# Shaping a helical minibinder against LolD

A binding surface that mixes greasy and charged side chains poses an awkward chemical problem. A partner must cover the nonpolar patches while giving each polar group it buries a substitute for the water it displaces. Such a surface occurs on LolD, the ATP-binding protein of the lipoprotein-releasing system of Pseudomonadota, which was the target here for a minibinder of 65 residues. All structures and binding outcomes below were predicted by computation, and none came from an assay.

Target sequence: MISLQNIAMQYRMAGESIDVLKALNLDIDARERVAIVGPSGSGKTTLLLLLTGLEQPTSGEIMIAGRSLATLDRDARADLRRDTIGIVFQSFHLISSLTAEENVALPLDIAGQPNSDKRAREMLARVGLSERGGHYPAQLSGGEQQRVAIARALVHEPALLVADEPTGNLDERTGESIIELLFSLNRESGTTLLLVTHDPQLAARCDRSLRLENGQLHAVVAP

Starting binder: MMTDEEQREKFEYAVLISNYANYYKKGGKTKEEIKDLLREHWKDVEVEAFREAVEDDDILDYYIN

Predicted complex (target, then binder):
């Protein structure tokens, strides 16, 4: 599903080159649940930008779903993001002027796909919000907003779901229910799950965990 | 130096803006229409990464191209 080979990423700041990622290697199989843990400044943001095709590496190769990102033009990379990758954020980023159903449907509506309202309602039911489709974000709890954001990320049926600190703005009980939802959706659909978090207990629930430190990935030894 | 929360916000808004800008581009919207829609969708947001990506034509072109 994902292959990163000898990825380096450098930024130029004040005339100096700063190495953010250093010969990074990562292979993720389809349907796998993988966690990446790391402190602030470890390069997690840069890694996510590379995986979403929003930046290109200084060197190395990135393969997503059997396609090299280097061979894709900008329109093809945008198509890959739209069709293949769903993203769940720590901050829900719902559009406040749209209902839950409208938020979930918007990617389909913009693409001109048929039956967007029916598909959005079905996805809301799958995330446990069948009675909330007509509510605006201000009428939803944080946990409900995150369920809408998950539905939005999955409405296109992506092969890869990237969850970036998905419980960071939620209390412990609500956060646990969101994680159970993500794992149940992974089991039901076979979507590959990449979880980025600082929480070691959450990371331990994935099939494997990797630690990102100083631009490098290291396997986390399971007890 | 940016805090962990600032770095996360920068990434999150960059992805959101790029995804929705590219959705609208494929749907036939012009760059100016895209800017107007993004401003309306997230009109209450005052994050620097959002303003840079939406208001600077070179930065917006970078994300939608």
């Amino acid at each position: 599903m994902i292959s990163l080979q000898n990825i380096a990423m450098q930024y130029r700041m004040a005339g100096e080159s700063i190495d953010v990622l250093k010969a990074l290697n990562l292979d993720i199989d389809a349907r796998e649940r993988v966690a990446i843990v790391g402190p602030s400044g470890s390069g997690k943001t840069t890694l996510l930008l590379l995986l979403t095709g929003l930046e290109q590496p200084t060197s190395g190769e990135i393969m997503i779903a059997g396609r090299s990102l280097a061979t894709l033009d900008r329109d093809a990379r945008a198509d890959l993001r739209r069709d293949t990758i769903g993203i769940v954020f720590q901050s829900f980023h719902l559009i406040s002027s749209l209902t839950a159903e409208e938020n979930v449907a918007l990617p389909l509506d913009i693409a001109g796909q048929p039956n967007s309202d029916k598909r959005a309602r079905e996805m809301l039911a799958r995330v446990g919000l069948s009675e909330r489709g007509g509510h605006y974000p201000a009428q939803l709890s944080g946990g409900e907003q995150q369920r809408v954001a998950i539905a939005r990320a999955l409405v296109h049926e992506p092969a890869l779901l990237v969850a970036d600190e998905p419980t960071g703005n939620l209390d412990e009980r609500t956060g646990e229910s969101i994680i159970e939802l993500l794992f149940s959706l992974n089991r039901e659909s076979g979507t590959t799950l990449l979880l980025v978090t600082h929480d070691p207990q959450l990371a331990a629930r994935c099939d494997r965990s990797l630690r990102l430190e100083n631009g490098q990935l290291h396997a986390v030894v399971a007890p | 130096m940016m805090t962990d929360e600032e770095q996360r916000e920068k990434f999150e808004y960059a992805v959101l803006i790029s995804n929705y800008a590219n959705y609208y581009k494929k749907g036939g919207k012009t760059k100016e229409e895209i800017k107007d829609l993004l401003r309306e969708h997230w009109k209450d947001v005052e994050v620097e990464a959002f303003r840079e990506a939406v208001e600077d034509d070179d930065i917006l072109d970078y994300y939608i191209n």

In the starting model, the binder's first helix ran from target S40, across L48, L49, L54 and F89, to R82 and I110. Its second helix rested on target I95. Each round compared a variant with the reference, meaning the best design up to that point.

## The end of helix 1 and the loop after helix 2

Round 1 made the mutation Y23→L in helix 1, where the tyrosine had packed against target R82, P107 and I110. The predicted consequence was improved binding, and the variant became the reference. Leucine touched the same residues, while binder W42 gained a hydrogen bond to the backbone of target H93. A compact aliphatic side chain may have fitted this patch more comfortably, letting the neighboring helix settle.

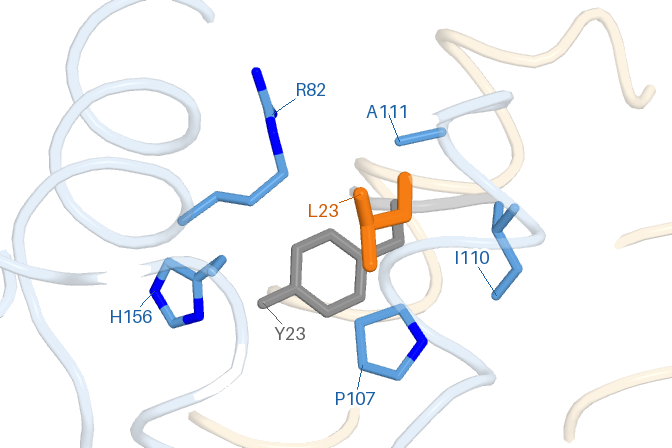
Y23→L beside target R82, P107 and I110, with the old side chain gray, the new one orange and target residues blue. Dashes in these pictures mark polar contacts in a single prediction; some don't hold up in repeat predictions, and the text doesn't count them.

Round 2 tested V45→D in the loop after helix 2, where valine had made no lasting contact with LolD. The variant was predicted to lose affinity and was set aside. Aspartate found no steady partner either. Binder L16 gained packing on target F89, but binder W42 and Y62 lost hydrogen bonds to the target backbone, and the binder's E55 came near the target's own E55. The new charge probably acted indirectly, by shifting how the binder sat.

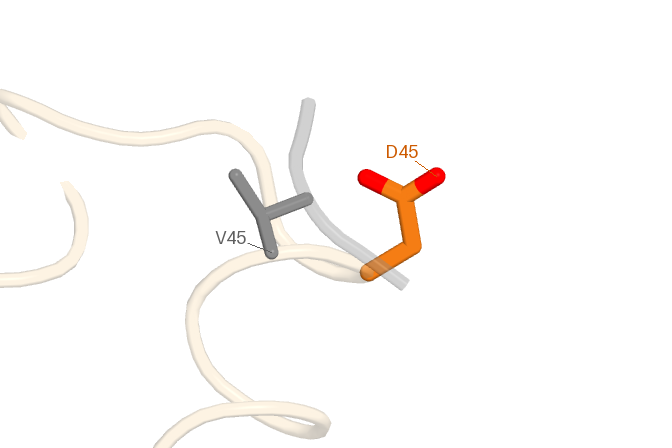
V45→D, with the old binder laid onto the new pose and no target residue near enough to draw.

Round 3 introduced D44→R in the same loop, replacing an aspartate that had hydrogen-bonded to target S96. On this prediction, the mutation would weaken binding, so the reference stood. The variant could not be placed reliably on the target. Losing a short hydrogen-bond acceptor was a plausible cause, but there were no dependable contacts to confirm it.

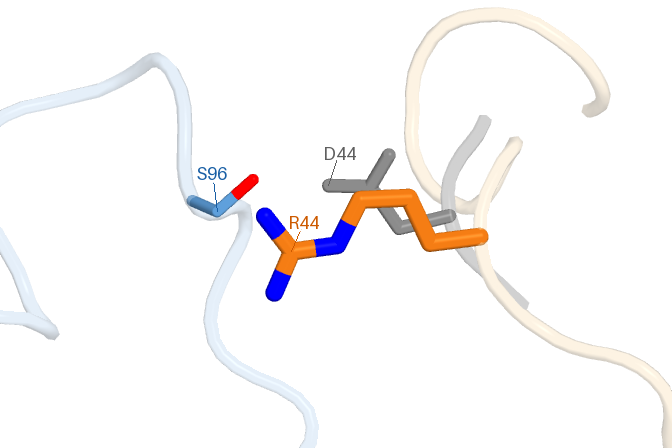
D44→R beside target S96.

## The surface around target F89 and H93

Round 4 shortened a helix 1 side chain with E12→D. The glutamate had packed on target F89 and H93 and hydrogen-bonded to H93 and the Q90 backbone, close to the like charge of D164. In the calculation, binding held about level, and the reference was kept. Aspartate preserved these contacts except the bond to Q90. Binder R8 lost its salt bridge to target E165 and binder N19 its bond to target R81, but binder Y13 gained a bond to target H93 and binder L16 packed on target F89. Gains and losses may have cancelled.

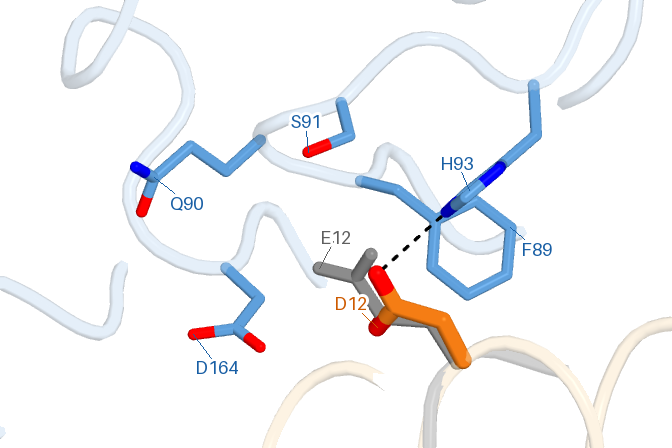
E12→D among target F89, Q90, S91, H93 and D164.

Round 5 combined F11→L in helix 1 with W42→F in helix 2. The phenylalanine had lain against target T45, L48 and L49, while the tryptophan had covered target I95 and bonded to the H93 backbone. This variant was expected to lose affinity and was dropped. The smaller residues kept their packing partners, but F42, lacking an indole NH, could not make the hydrogen bond. Binder R8, E12 and N19 also lost polar contacts. Either mutation could have been responsible.

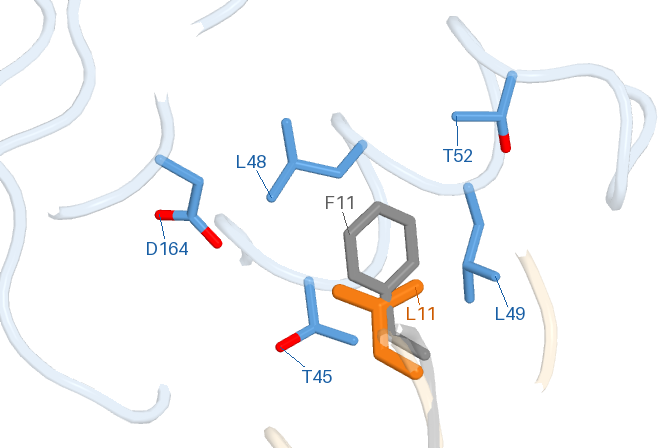
F11→L against target T45, L48, L49 and T52.

Round 6 placed F50→M in helix 3, where phenylalanine had had no consistent contact with the target. As modelled, the mutation would make binding much stronger, and it was carried forward. Methionine packed on target H93. Binder F11 also gained contact with target I87 and F89, and binder E12 bonded to the backbone of target S91 and no longer crowded D164, although binder R8 lost its salt bridge to target E165. The flexible side chain apparently reached where a rigid ring could not, and may have helped seat helix 1.

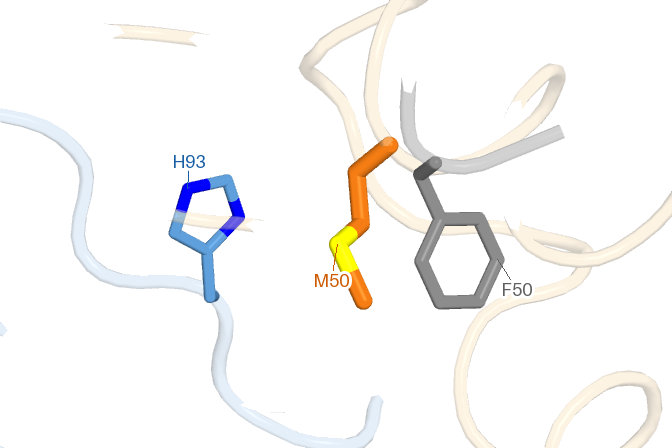
F50→M near target H93, with the old binder laid onto the new pose.

## The rim of the interface

Round 7 applied V45→D to the updated reference, in which the valine packed on target H93. The computed effect was much poorer binding, and the mutation was not kept. No trustworthy pose emerged, so the reason remained uncertain. Because aspartate had also fared badly when valine made no contact, its charge may have disturbed the loop itself.

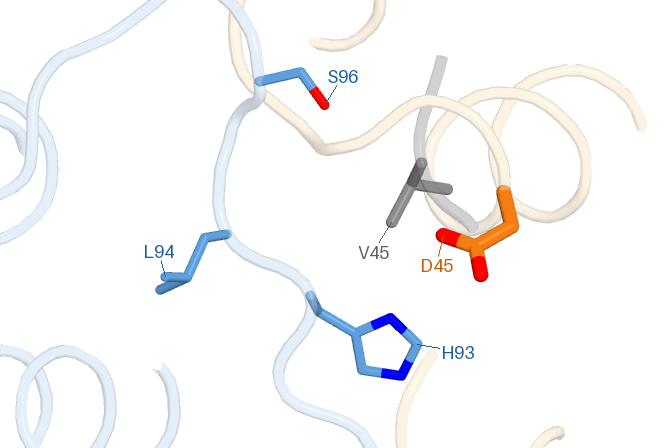
V45→D near target H93, L94 and S96, with the variant laid onto the earlier design's pose.

Round 8 paired G27→A, at the end of helix 1, with V45→T. The glycine had made no steady target contact, and the valine had touched target H93. The variant was predicted to gain affinity, and both mutations entered the reference. Alanine just grazed target I110, threonine had no regular partner, and binder M1 now packed on target M13. Alanine may have steadied the helix, while threonine preserved valine's branched shape without aspartate's charge. Their contributions could not be separated.

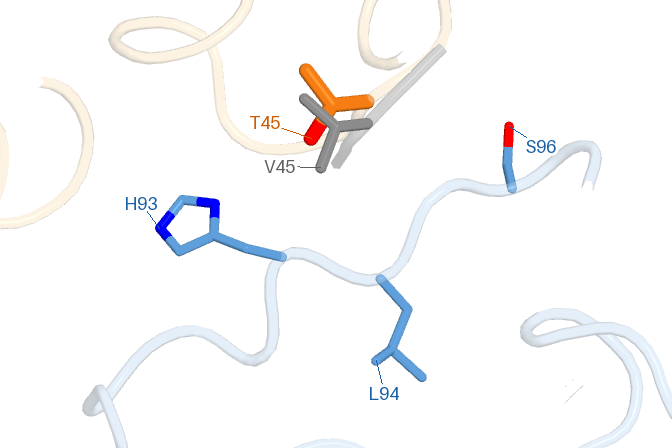
V45→T near target H93, L94 and S96.

Round 9 joined K10→E in helix 1 to Y63→V in helix 4. The lysine had formed a salt bridge with target E55, and the tyrosine had only brushed target L54 and R74. By this prediction, the pair would make binding far weaker, and the reference stayed. The variant's placement was too uncertain to yield contacts. Turning an attraction to target E55 into a repulsion was a likely cost, though the loss of the tyrosine could also have mattered.

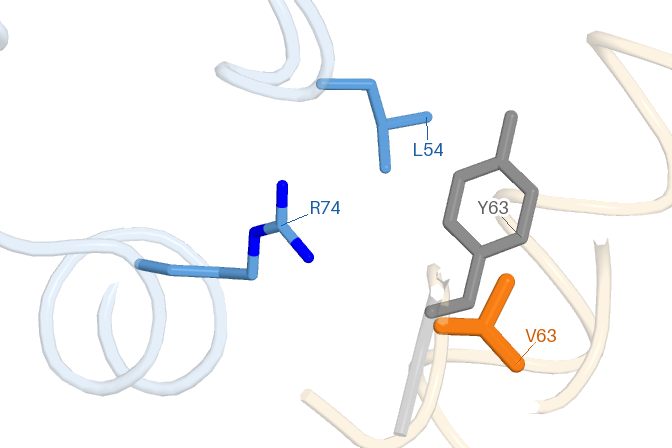
Y63→V near target L54 and R74, with the variant laid onto the earlier design's pose.

Round 10 changed the binder's C-terminal residue by N65→Y. The asparagine had hydrogen-bonded to target D75. Predicted binding was essentially unchanged, so asparagine remained. Tyrosine kept that bond, packed on target R74 and D75, and bonded to their backbone. Added contacts at a chain end may barely repay the cost of holding it still.

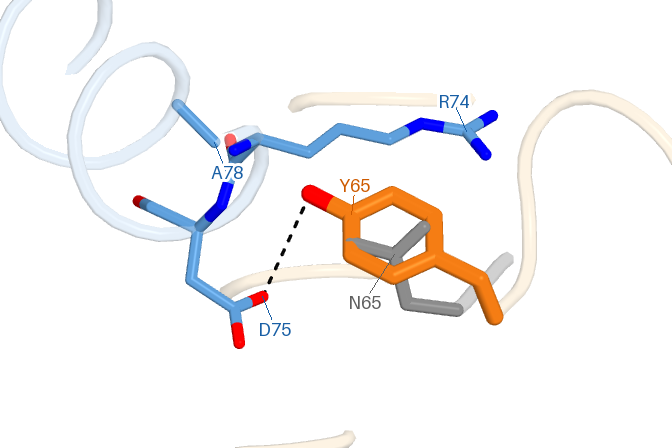
N65→Y beside target R74, D75 and A78.

## The middle of helix 1

Round 11 tested N19→H, replacing an asparagine that had packed against target R81 and hydrogen-bonded to it. The variant was computed to lose a great deal of affinity and was discarded. The binder adopted a different pose, with histidine bonding to target Y11 and T46 and packing on these and on T45 and L49. Those contacts belonged to a rearranged interface, which presumably fitted less well overall.

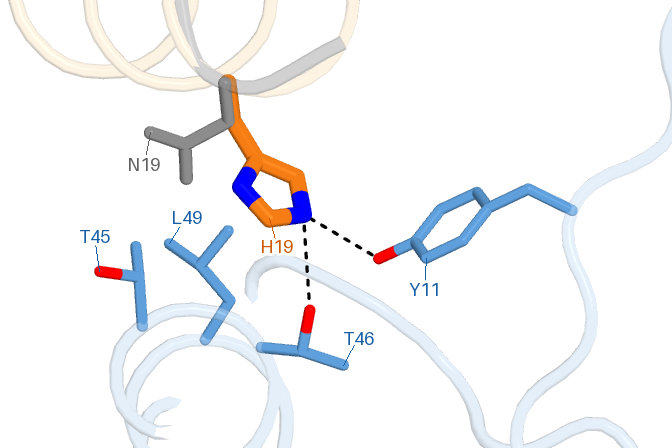
N19→H with target Y11, T45, T46 and L49, the old binder laid onto the new pose.

Round 12 made N19→W, again replacing the asparagine that had engaged target R81. On this prediction, binding would be little different, and the reference was retained. Tryptophan packed on target I85 and H156 instead, perhaps burying enough surface to offset the lost hydrogen bond. Neither added bulk nor loss of that bond could therefore explain the histidine result by itself.

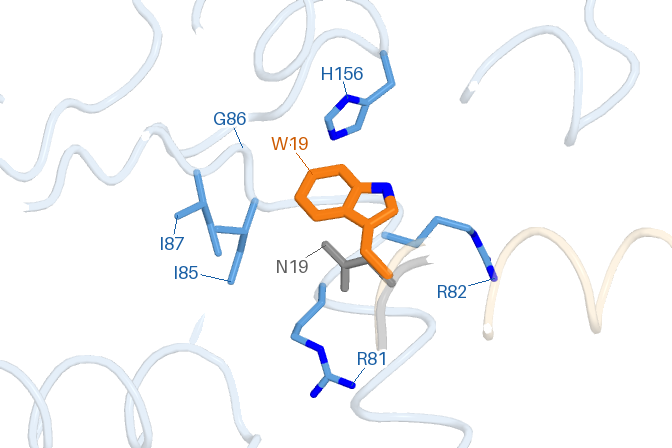
N19→W among target R81, R82, I85 and H156.

Round 13 combined A14→S with L16→K. The alanine had rested on target L54, and the leucine on target F89 and H93. The modelled consequence was a steep decline in binding, and neither mutation was kept. No dependable arrangement of the complex was found. Both mutations put polar groups where nonpolar ones had packed, so the cost of stripping away their water was a reasonable explanation, though it could not be assigned to either alone.

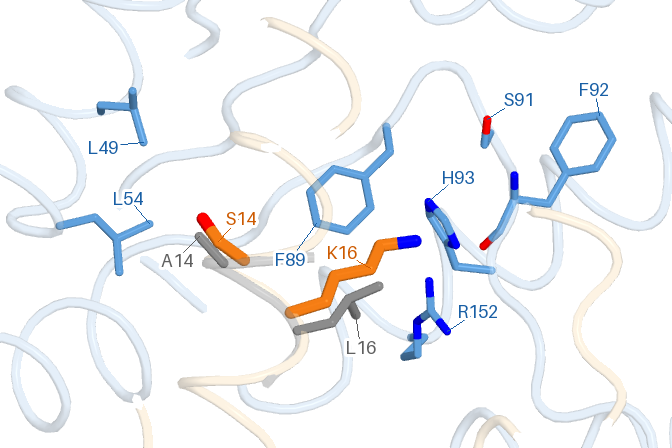
L16→K and A14→S near target L54, F89 and H93, with the variant laid onto the earlier design's pose.

Round 14 made K10→Y alone, replacing the lysine that had paired with target E55. The variant was expected to lose much affinity, and lysine stayed. Tyrosine made no persistent target contact, and binder N19 lost its packing on target R81. Together with round 9, this suggested that a positive charge facing target E55 was valuable.

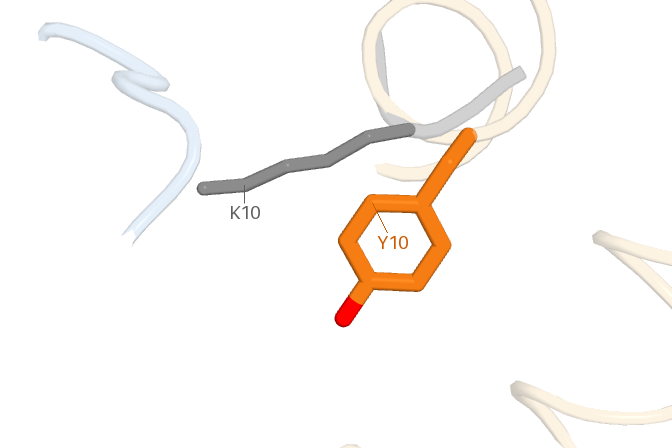
K10→Y, with the old binder laid onto the new pose and no target residue close enough to show.

## Helix 2 and target I95

Round 15 altered adjacent helix 2 residues with H41→D and W42→F. Both original side chains had packed on target I95, and the tryptophan had also bonded to the backbone of target H93. As calculated, the pair would make binding far weaker, so the reference stood. Aspartate still touched I95, but phenylalanine left it and only skimmed H93. A carboxylate against a nonpolar side chain and the missing indole could each have contributed.

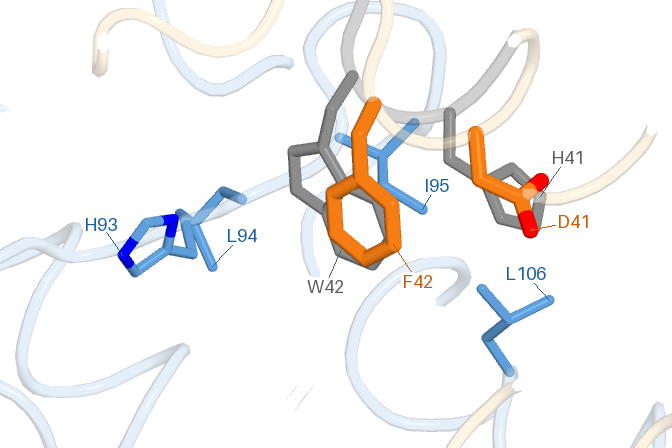
W42→F and H41→D beside target H93, L94, I95 and L106.

Round 16 coupled R8→Y in helix 1 with H41→I. The arginine had lain against target Q90, and the histidine against target I95. The predicted result was much worse binding, and the variant was set aside. Tyrosine packed on target D164 and isoleucine stayed on I95, but binder W42, although unchanged, lost its bond to the target backbone. Removing a positive charge near acidic target D164, or disturbing helix 2 with a β-branched residue, might have explained the loss.

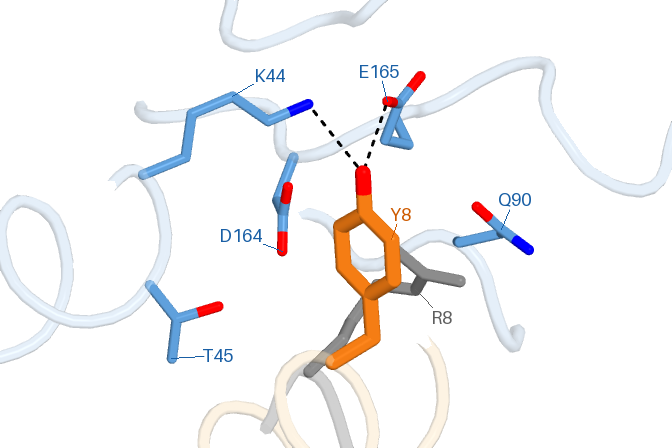
R8→Y among target K44, Q90, D164 and E165.

Round 17 combined Y20→I in helix 1 with H41→W. The tyrosine had covered target L106 and I110, and the histidine had touched target I95. The variant was predicted to suffer a large loss of affinity and was not adopted. Its position on LolD could not be established with confidence. Shrinking one side chain while enlarging the other may have spoiled the fit to this nonpolar patch, even though both replacements were hydrophobic.

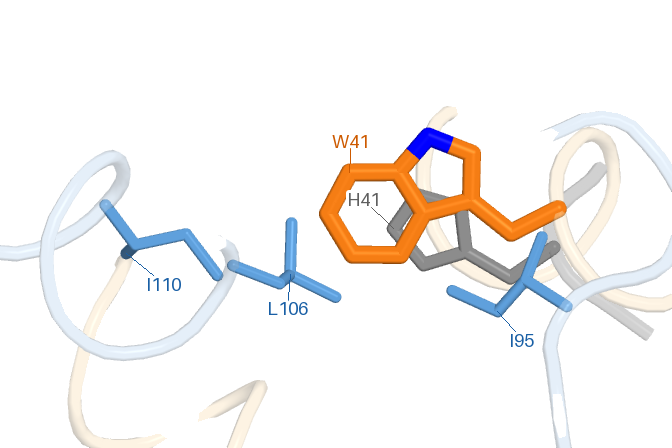
H41→W near target I95, L106 and I110.

Round 18 paired N22→S in helix 1 with W42→I. The asparagine had packed on target A78 and bonded to D79 and R82, while the tryptophan had engaged target I95 and the H93 backbone. On this prediction, binding would be far weaker, and the reference was unchanged. Serine kept the hydrogen bonds and packed on target R82 instead of A78, whereas isoleucine made no steady contact. Binder Q7 and F11 gained contacts, but binder E12 lost its bond to target Q90 and binder K26 its salt bridge to target D79. Loss of the indole was a plausible cause, although binder W42 had never been mutated alone.

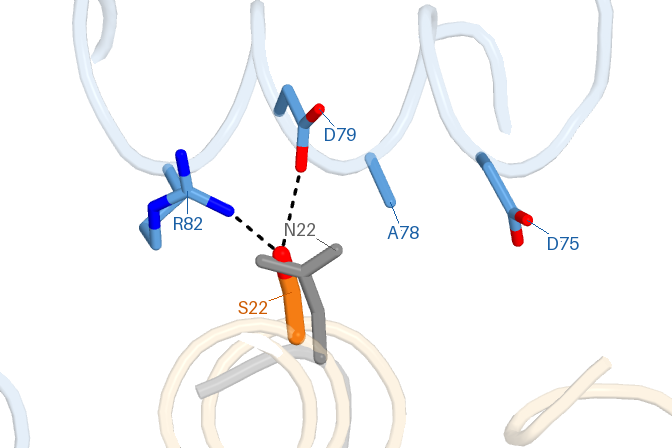
N22→S beside target D75, A78, D79 and R82.

## The interface as a whole

The best design was the reference established in round 8, carrying Y23→L, G27→A, V45→T and F50→M. Its predicted binding was far better than that of the starting binder, and its interface was modelled with confidence.

Final binder: MMTDEEQREKFEYAVLISNYANLYKKAGKTKEEIKDLLREHWKDTEVEAMREAVEDDDILDYYIN

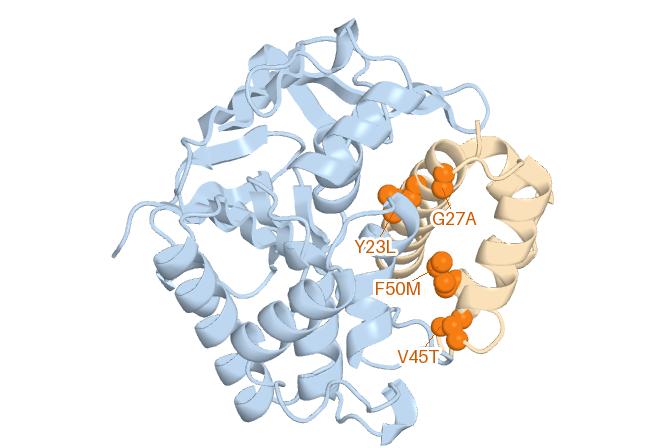
The final complex, with the target pale blue, the binder pale orange and the side chains that differ from the start as orange spheres.

The predictions favored a binder whose first helix presented a nonpolar face. Binder F11, A14, V15 and L16 covered the target surface around L49, L54, I87 and F89, while binder Y20, L23 and Y24 gathered around target I110. Leucine was preferred to tyrosine at binder position 23. The largest predicted gain came from methionine at position 50, which joined binder E12, L16 and W42 around target H93.

Around this core, the predictions favored matched polar groups, most clearly a lysine at binder position 10 facing target E55. Binder N22, K25 and K26 met the target's charged D75, D79 and R82 patch. Tryptophan at position 42, supplying both packing and a hydrogen bond, appeared worth keeping along with binder H41 and R8, though that evidence came only from paired mutations.

The models tolerated aspartate at binder position 12, tryptophan at 19 and tyrosine at 65, without clear benefit. They disfavored aspartate at 45, arginine at 44, histidine at 19 and loss of the lysine at 10, as well as polar side chains placed together at 14 and 16, where the target offered a largely nonpolar surface.